Engineer: This site on lysozyme from Enterobacteriaceae is a largely helical patch of leucines, phenylalanines and methionine, mixed with polar groups. A binder has to cover the greasy surface without stranding those groups away from water.

The target sequence is: MPHISSRFSSACIAFIKQWQGLSLEKYRDRQGNWVIGYGHMLTPDETLTFITPDQAEAFLLDDLNSCDMLLQNCLPELNDRFQRETLIALMFSIGHQRFYH

The starting minibinder, 86 residues long, is: SEEEEEEEQLKMHIDVLIDVLLKIASDNEKYKKKLKKIKKNLKKDKNKEEILEDLEKVVEKSKLPNKEIIELIIEIAMELVEKMEQ

The two are predicted to dock like this:
Amino acid sequence: MPHISSRFSSACIAFIKQWQGLSLEKYRDRQGNWVIGYGHMLTPDETLTFITPDQAEAFLLDDLNSCDMLLQNCLPELNDRFQRETLIALMFSIGHQRFYH
Amino acid sequence: SEEEEEEEQLKMHIDVLIDVLLKIASDNEKYKKKLKKIKKNLKKDKNKEEILEDLEKVVEKSKLPNKEIIELIIEIAMELVEKMEQ
Repeated sequence: MPHISSRFSSACIAFIKQWQGLSLEKYRDRQGNWVIGYGHMLTPDETLTFITPDQAEAFLLDDLNSCDMLLQNCLPELNDRFQRETLIALMFSIGHQRFYH
Repeated sequence: SEEEEEEEQLKMHIDVLIDVLLKIASDNEKYKKKLKKIKKNLKKDKNKEEILEDLEKVVEKSKLPNKEIIELIIEIAMELVEKMEQ
């Protein structure tokens, strides 16, 4: 995944992990949504209760790719990596993932 | 302190959000003037909830394409400010 992986610095990933924290067991957030891993919101069809650290990592990368694709679609003129990563960090705030993937 | 670090980080996020809006409003001097005023107020440590309310109003009235994602980001930032005030 060259174009998307080239847009996520290791510093950005580490920062989001620190903000989100890690849960290998699903939990309910303040809004009543099921969440697991690094802030990954489970859909109603997902029956996962526990995941491995590798699965948490995979969910994080999928969610980052979805946020980046949404920004590319909505804000194509925004090319500055720091600005994009800052917006993604806001999009990952705990309790609200209102952006459709 | 942990609270001071969170406040400075939120201020930085709002500052970057204003800079992004200034970039995408590049041809609209009326919106740029309003955004620059809001950025100045943020630098003066004006209340963050008021800053975000002002941003929301500017974006809502704008003709910016795809403003809905920016409106959602502002709403999340407002919720973070409310959480920190408790």

Analyst: All the structures and binding effects here are computed predictions, not laboratory measurements. The binder meets the target mainly through helices 1 and 4, and the starting design is our first running best.

Engineer: Is there any binding penalty from changing the binder's isoleucine 73 to glycine?

Analyst: Yes, a large predicted penalty. Ile73, on helix 4, nestles against the target's Leu87, Leu90, Met91 and Phe99. The mutant has no reliable placement on the target, plausibly because glycine leaves that hydrophobic cluster unfilled.

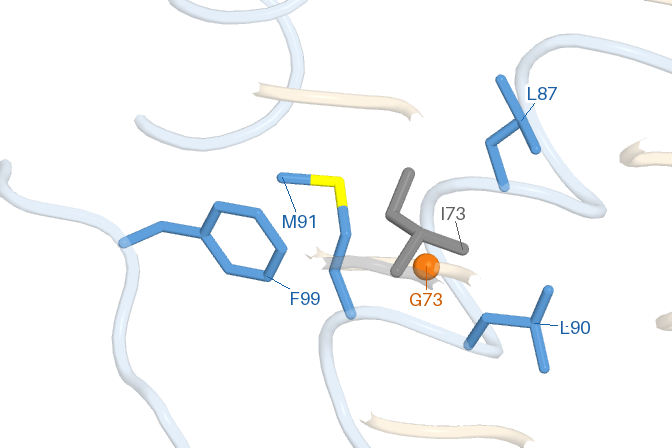
Isoleucine 73 to glycine, overlaid on the earlier pose, with the old side chain gray, the new residue orange, and target Leu87, Leu90, Met91 and Phe99 blue. In every panel, a dashed line is a polar contact in that particular model; a bond that most other predictions lack is treated as absent in the text.

Engineer: Is leucine 72 to proline, with isoleucine 73 to arginine, an upgrade or a downgrade?

Analyst: A steep downgrade in predicted binding. The binder's Leu72 lies against target Arg98 and Phe99, and no convincing complex emerges once it and its neighbor change. Proline may disrupt helix 4, and arginine may bring charge into the hydrophobic cluster, but the effects can't be separated.

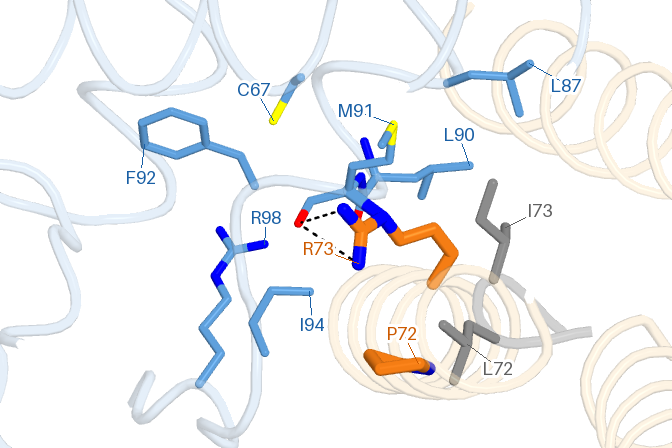
Leucine 72 to proline and isoleucine 73 to arginine, with target residues including Leu87, Leu90, Met91 and Arg98.

Engineer: With leucine 17 to lysine, does the binder still hold on as well?

Analyst: No, it is predicted to hold on far less well. Leu17, on helix 1, only grazes target Leu87, and the mutant's placement is uncertain, so contacts alone don't explain this. A charge may be poorly tolerated so near the greasy patch.

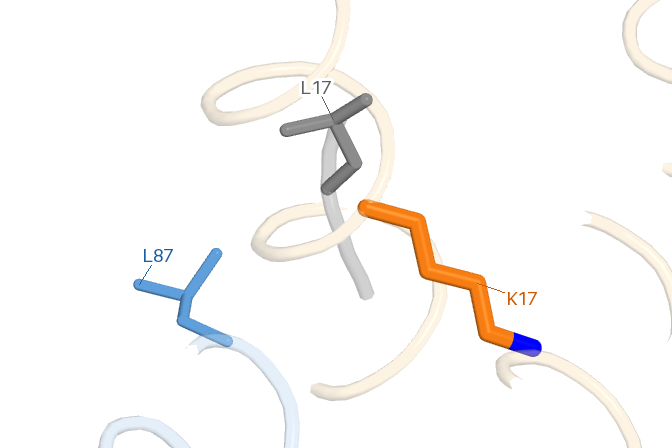
Leucine 17 to lysine, beside target Leu87.

Engineer: Is proline 65 to phenylalanine, with leucine 80 to methionine, deleterious to binding?

Analyst: Yes, severely, in the prediction. The binder's Pro65 sits in a loop without lasting target contact, while its Leu80, on helix 4, touches target Ser93. The mutant finds no dependable binding arrangement. Losing proline might loosen the loop, though either change could be responsible.

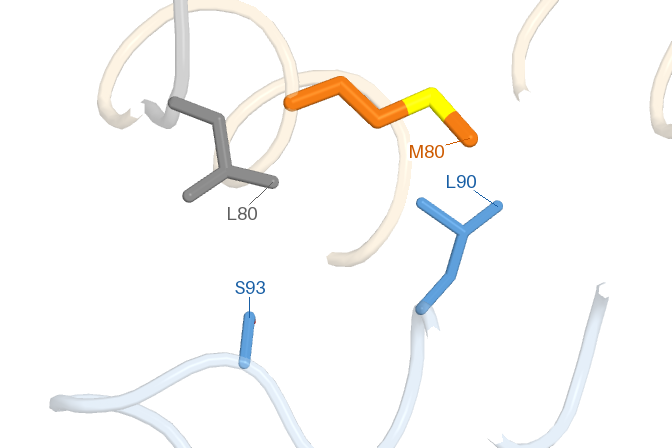
Leucine 80 to methionine, overlaid on the earlier pose, with target Leu90 and Ser93.

Engineer: Does isoleucine 69 to tyrosine carry a penalty?

Analyst: Yes, predicted binding falls. Ile69, on helix 4, rests against target Leu70, Cys74 and Phe99. Where the tyrosine settles is unclear, but its hydroxyl may be a poor match for such nonpolar surroundings.

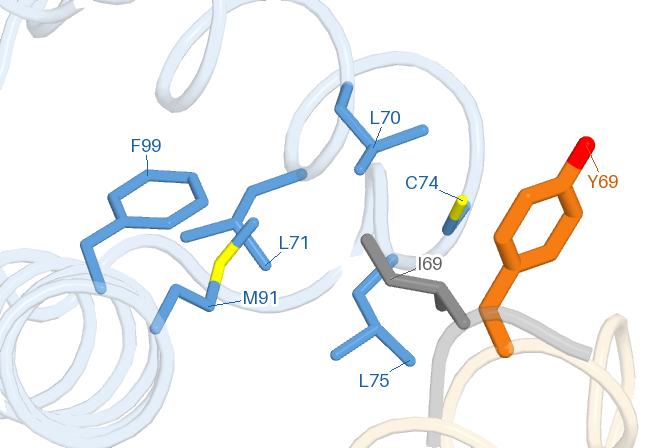
Isoleucine 69 to tyrosine, with target Leu70, Leu71, Cys74, Leu75, Met91 and Phe99.

Engineer: Is asparagine 66 to leucine a step up or down?

Analyst: A long step down for modelled binding. The binder's loop residue Asn66 touches target Cys74 and hydrogen bonds to its backbone. A leucine side chain cannot make that bond, which may be why the mutant lacks a well-defined position.

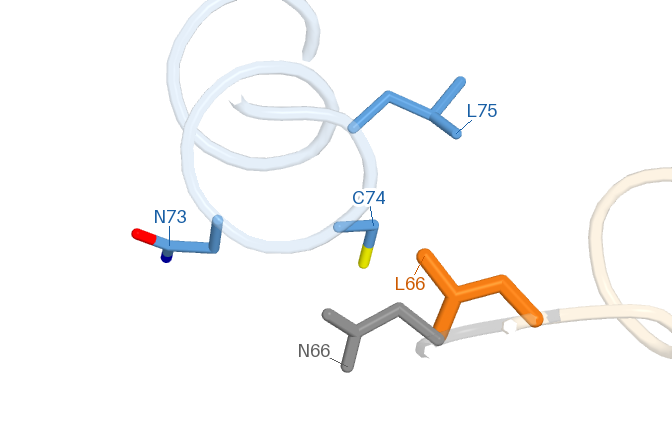
Asparagine 66 to leucine, with target Asn73, Cys74 and Leu75.

Engineer: Does the grip stay as good with isoleucine 24 to lysine and asparagine 66 to tryptophan?

Analyst: No, the predicted grip is much weaker. Ile24, on helix 1, leans on target Leu75 and Glu77. This mutant puts a charge there and also removes the amide that bonds to target Cys74. No trustworthy complex shows which matters more.

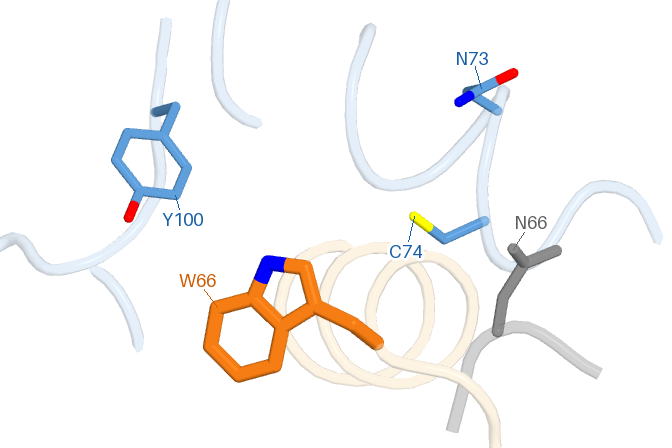
Asparagine 66 to tryptophan, overlaid on the earlier pose, with target Asn73, Cys74 and Tyr100.

Engineer: Is leucine 72 to glutamine, with isoleucine 73 to tryptophan, deleterious?

Analyst: Yes, it is deleterious to computed binding. Both original side chains touch target Phe99, and their replacements can't be placed reliably. Tryptophan may be too bulky for the space isoleucine fills, although glutamine could contribute.

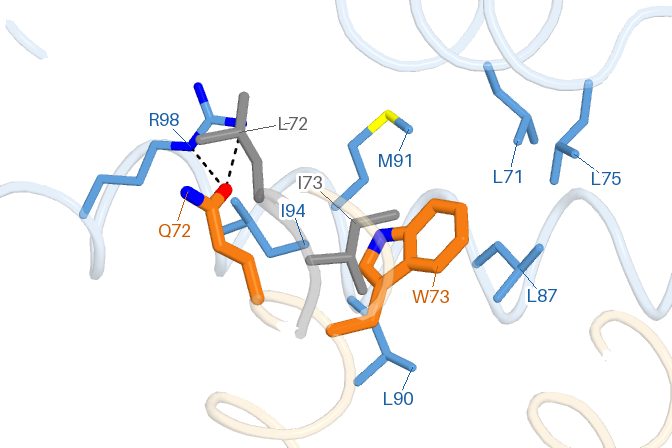
Leucine 72 to glutamine and isoleucine 73 to tryptophan, with target residues including Leu87, Leu90, Met91 and Arg98.

Engineer: Any penalty from glutamine 9 to tyrosine together with valine 16 to threonine?

Analyst: Yes, a predicted penalty. On helix 1, Gln9 meets target Phe15, and Val16 fits against target Phe82, Gln83 and Thr86. The mutant's docking is uncertain, and either the added bulk or the added polarity might be at fault.

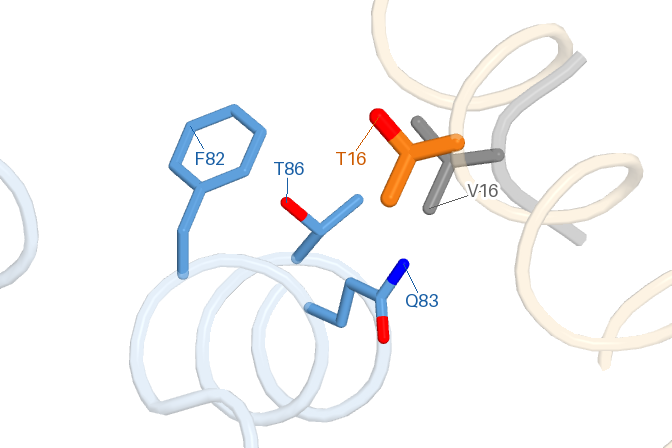
Valine 16 to threonine, with target Phe82, Gln83 and Thr86.

Engineer: And valine 16 to threonine with asparagine 66 to tyrosine: upgrade or downgrade?

Analyst: A large predicted downgrade, with no settled binding geometry. Losing the hydrogen bond to target Cys74 would fit the other replacements of binder Asn66, but threonine may add to the cost.

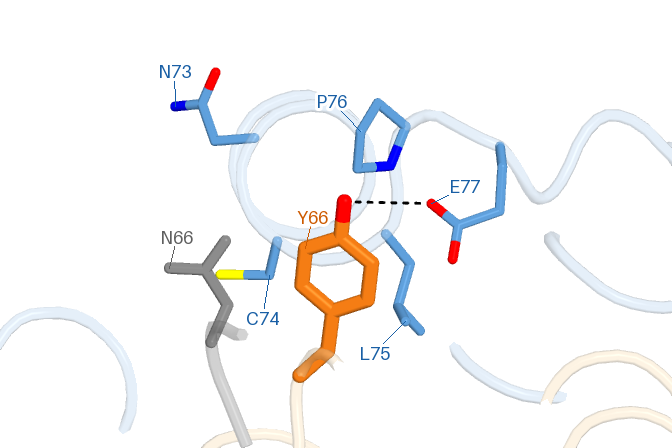
Asparagine 66 to tyrosine, with target Asn73, Cys74, Leu75, Pro76 and Glu77.

Engineer: Does the isoleucine 69 to phenylalanine mutant hold on as well as the running best?

Analyst: Yes, and it is predicted to hold on better, so it becomes the running best. The ring keeps the contacts with target Leu70, Cys74 and Phe99 and also reaches Leu71, Leu75 and Met91. Elsewhere, binder Ile76 picks up target Leu90, while binder Ile73 loses target Leu87. Since tyrosine fares worse here, the pocket seems to welcome a ring but not its hydroxyl.

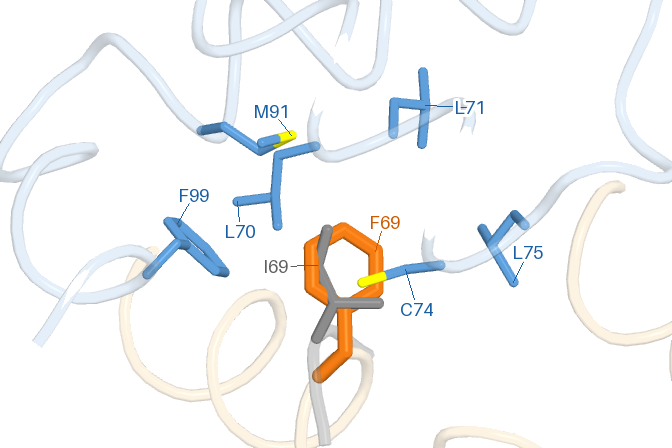
Isoleucine 69 to phenylalanine, with target Leu70, Leu71, Cys74, Leu75, Met91 and Phe99.

Engineer: With Phe69 carried forward, is valine 16 to threonine deleterious by itself?

Analyst: Yes, expected binding drops. Threonine still touches target Phe82, Gln83 and Thr86, so no lost partner explains it. Threonine has nearly valine's shape, with a hydroxyl replacing a methyl, which suggests a cost for partly burying a polar group.

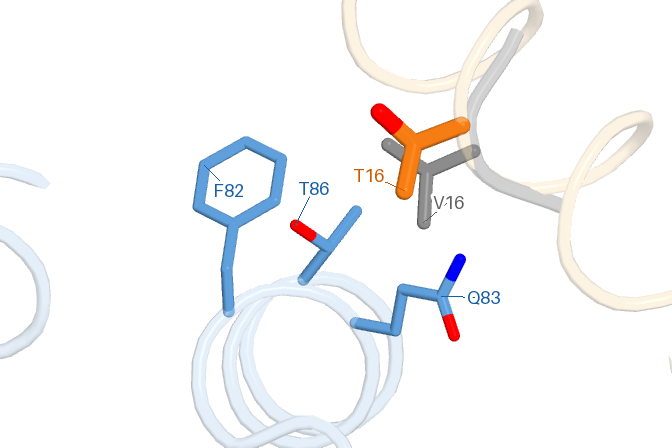
Valine 16 to threonine, beside target Phe82, Gln83 and Thr86.

Engineer: Any cost from valine 16 to asparagine with glutamine 86 to aspartate?

Analyst: Yes, a heavy predicted cost. Gln86 ends the binder chain and has no persistent target contact, whereas Val16 lies in the interface. The mutant can't be positioned with confidence. Polarity at position 16 is the likelier cause, given threonine's result, but this pair doesn't isolate it.

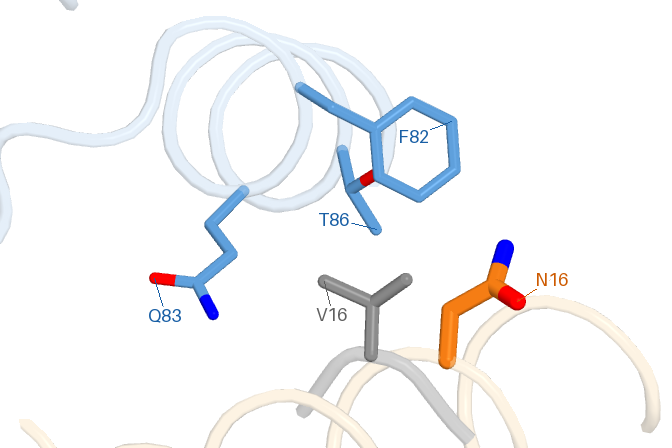
Valine 16 to asparagine, with target Phe82, Gln83 and Thr86.

Engineer: Is glutamate 79 to isoleucine, with leucine 80 to glutamine, an upgrade or a downgrade?

Analyst: Neither; the prediction is a sideways move, and the pair isn't kept. On helix 4, position 79 trades a salt bridge with target Arg98 for contact with target Ile94. Position 80 stays against target Trp19 and now hydrogen bonds to target Ser93. These exchanges may offset each other, or each may matter little.

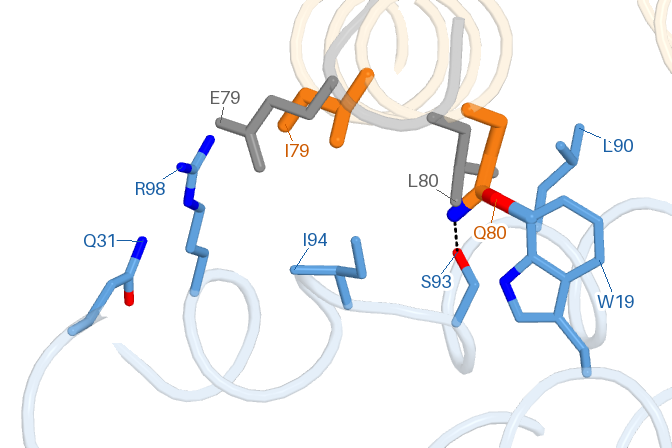
Glutamate 79 to isoleucine and leucine 80 to glutamine, with target residues including Trp19, Ser93, Ile94 and Arg98.

Engineer: Does the binder hold on as well with isoleucine 51 to valine and isoleucine 76 to glycine?

Analyst: Yes, and far better in the prediction, so both changes join Phe69 in the running best. Ile76, on helix 4, contacts target Leu90, Ile94 and Phe99, whereas Gly76 makes a backbone hydrogen bond to target Ser93. Binder Leu17, Ile73 and Glu75 also gain contact with target Leu90, Leu87 and Ile94, respectively. Removing the side chain may let the helix sit closer. Position 51, on helix 3, has no stable target contact either way, but its contribution can't be excluded.

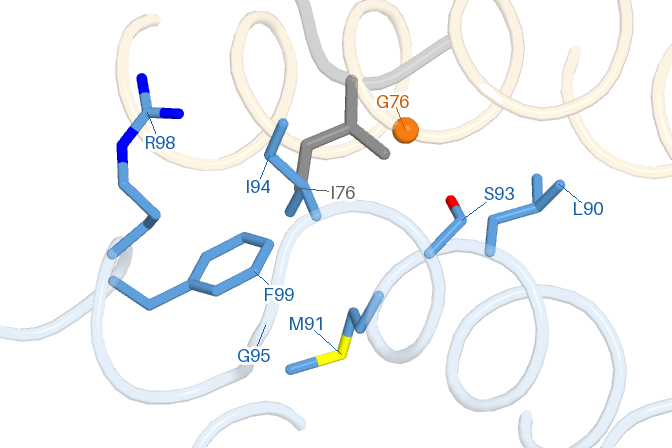
Isoleucine 76 to glycine, with target residues including Leu90, Ser93, Ile94 and Phe99.

Engineer: Is lysine 83 to arginine deleterious?

Analyst: No, it is predicted to be neutral, and lysine stays. Either helix 4 side chain lies against target Trp19 and hydrogen bonds to its backbone, so they appear interchangeable. Binder Phe69 also regains target Leu70, a contact that comes and goes.

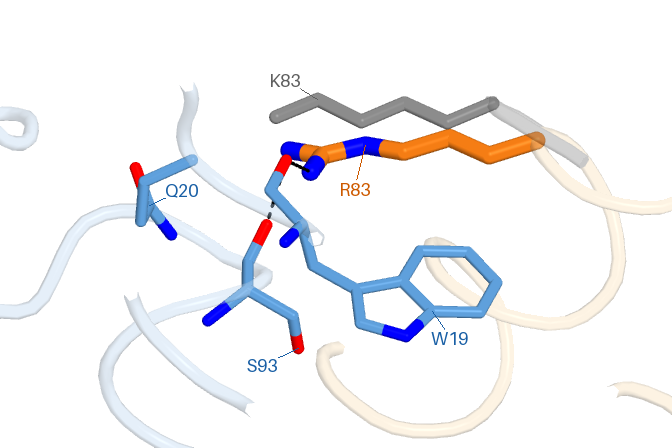
Lysine 83 to arginine, with target Trp19, Gln20 and Ser93.

Engineer: Any penalty from glutamate 6 to glutamine?

Analyst: None predicted, and no bonus either, so it isn't adopted. This helix 1 position keeps touching target Trp19 but loses its hydrogen bond to target Gln18, suggesting that bond adds little.

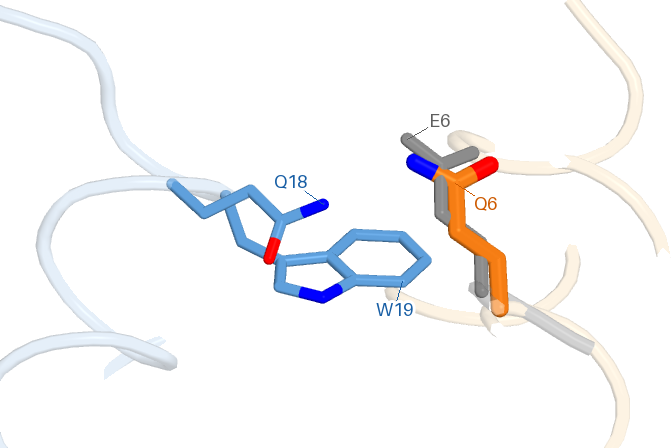
Glutamate 6 to glutamine, with target Gln18 and Trp19.

Engineer: Is leucine 72 to glycine an upgrade or a downgrade?

Analyst: Neither; modelled binding is about level, and leucine remains. Leucine rests on target Arg98 and Phe99, while glycine merely brushes them and Ile94. Binder Phe69 again picks up target Leu70. In this design, the side chain at 72 seems dispensable.

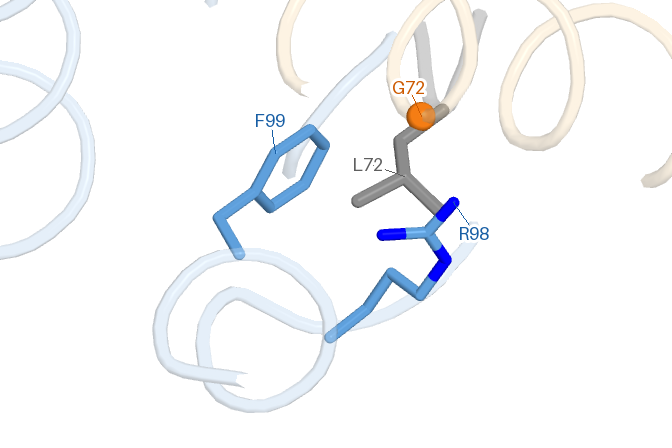
Leucine 72 to glycine, with target Arg98 and Phe99.

Engineer: Does the lysine 36 to arginine mutant hold on as well?

Analyst: Yes, about as well by prediction, and the running best is unchanged. Neither side chain at this helix 2 position steadily engages the target. Binder Phe69 touches target Leu70 here too, without evident benefit.

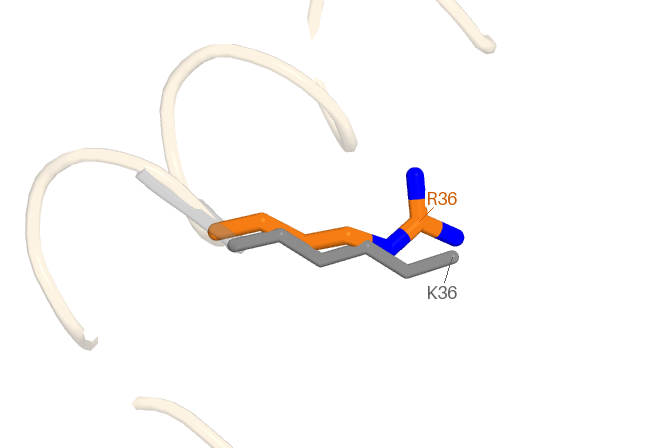
Lysine 36 to arginine, with no target residue near enough to be drawn.

Engineer: Which design is best overall?

Analyst: The one combining isoleucine 51 to valine, isoleucine 69 to phenylalanine and isoleucine 76 to glycine. It is predicted to bind far better than the start, with a confidently modelled interface.

Its sequence is: SEEEEEEEQLKMHIDVLIDVLLKIASDNEKYKKKLKKIKKNLKKDKNKEEVLEDLEKVVEKSKLPNKEFIELIIEGAMELVEKMEQ

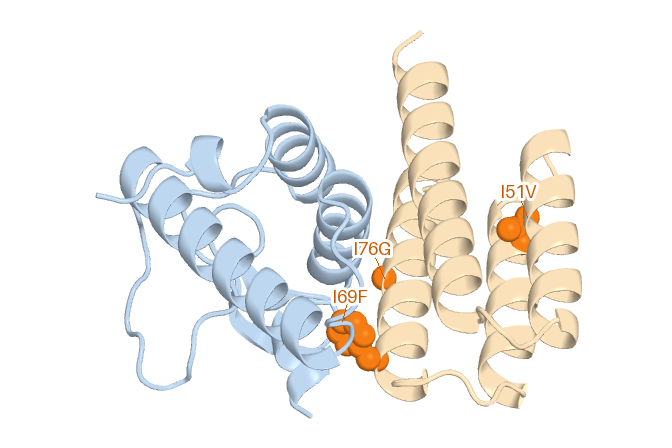
The whole final complex, with the target pale blue, the binder pale orange, and side chains that differ from the start as orange spheres.

Engineer: So what does this target want from a binder?

Analyst: The predictions favor a closely fitted hydrophobic center. On the binder, that means phenylalanine at 69, reaching target Leu71, Leu75 and Met91, and isoleucine at 73, against target Leu87, Leu90, Met91 and Phe99. Nonpolar Val16 and Leu17 support these from helix 1. The predictions also favor Asn66, bonding to the backbone of target Cys74, and Gly76, bonding to target Ser93, though that glycine is only seen alongside Val51.

Binder positions 6, 36, 72 and 83 tolerate the single changes tried, as do 79 and 80 when changed together. The predictions argue against polar side chains at 16, a charge at 17, a ring hydroxyl at 69, replacing Asn66 with a greasy or aromatic residue, and emptying position 73, where charge and extra bulk also look risky.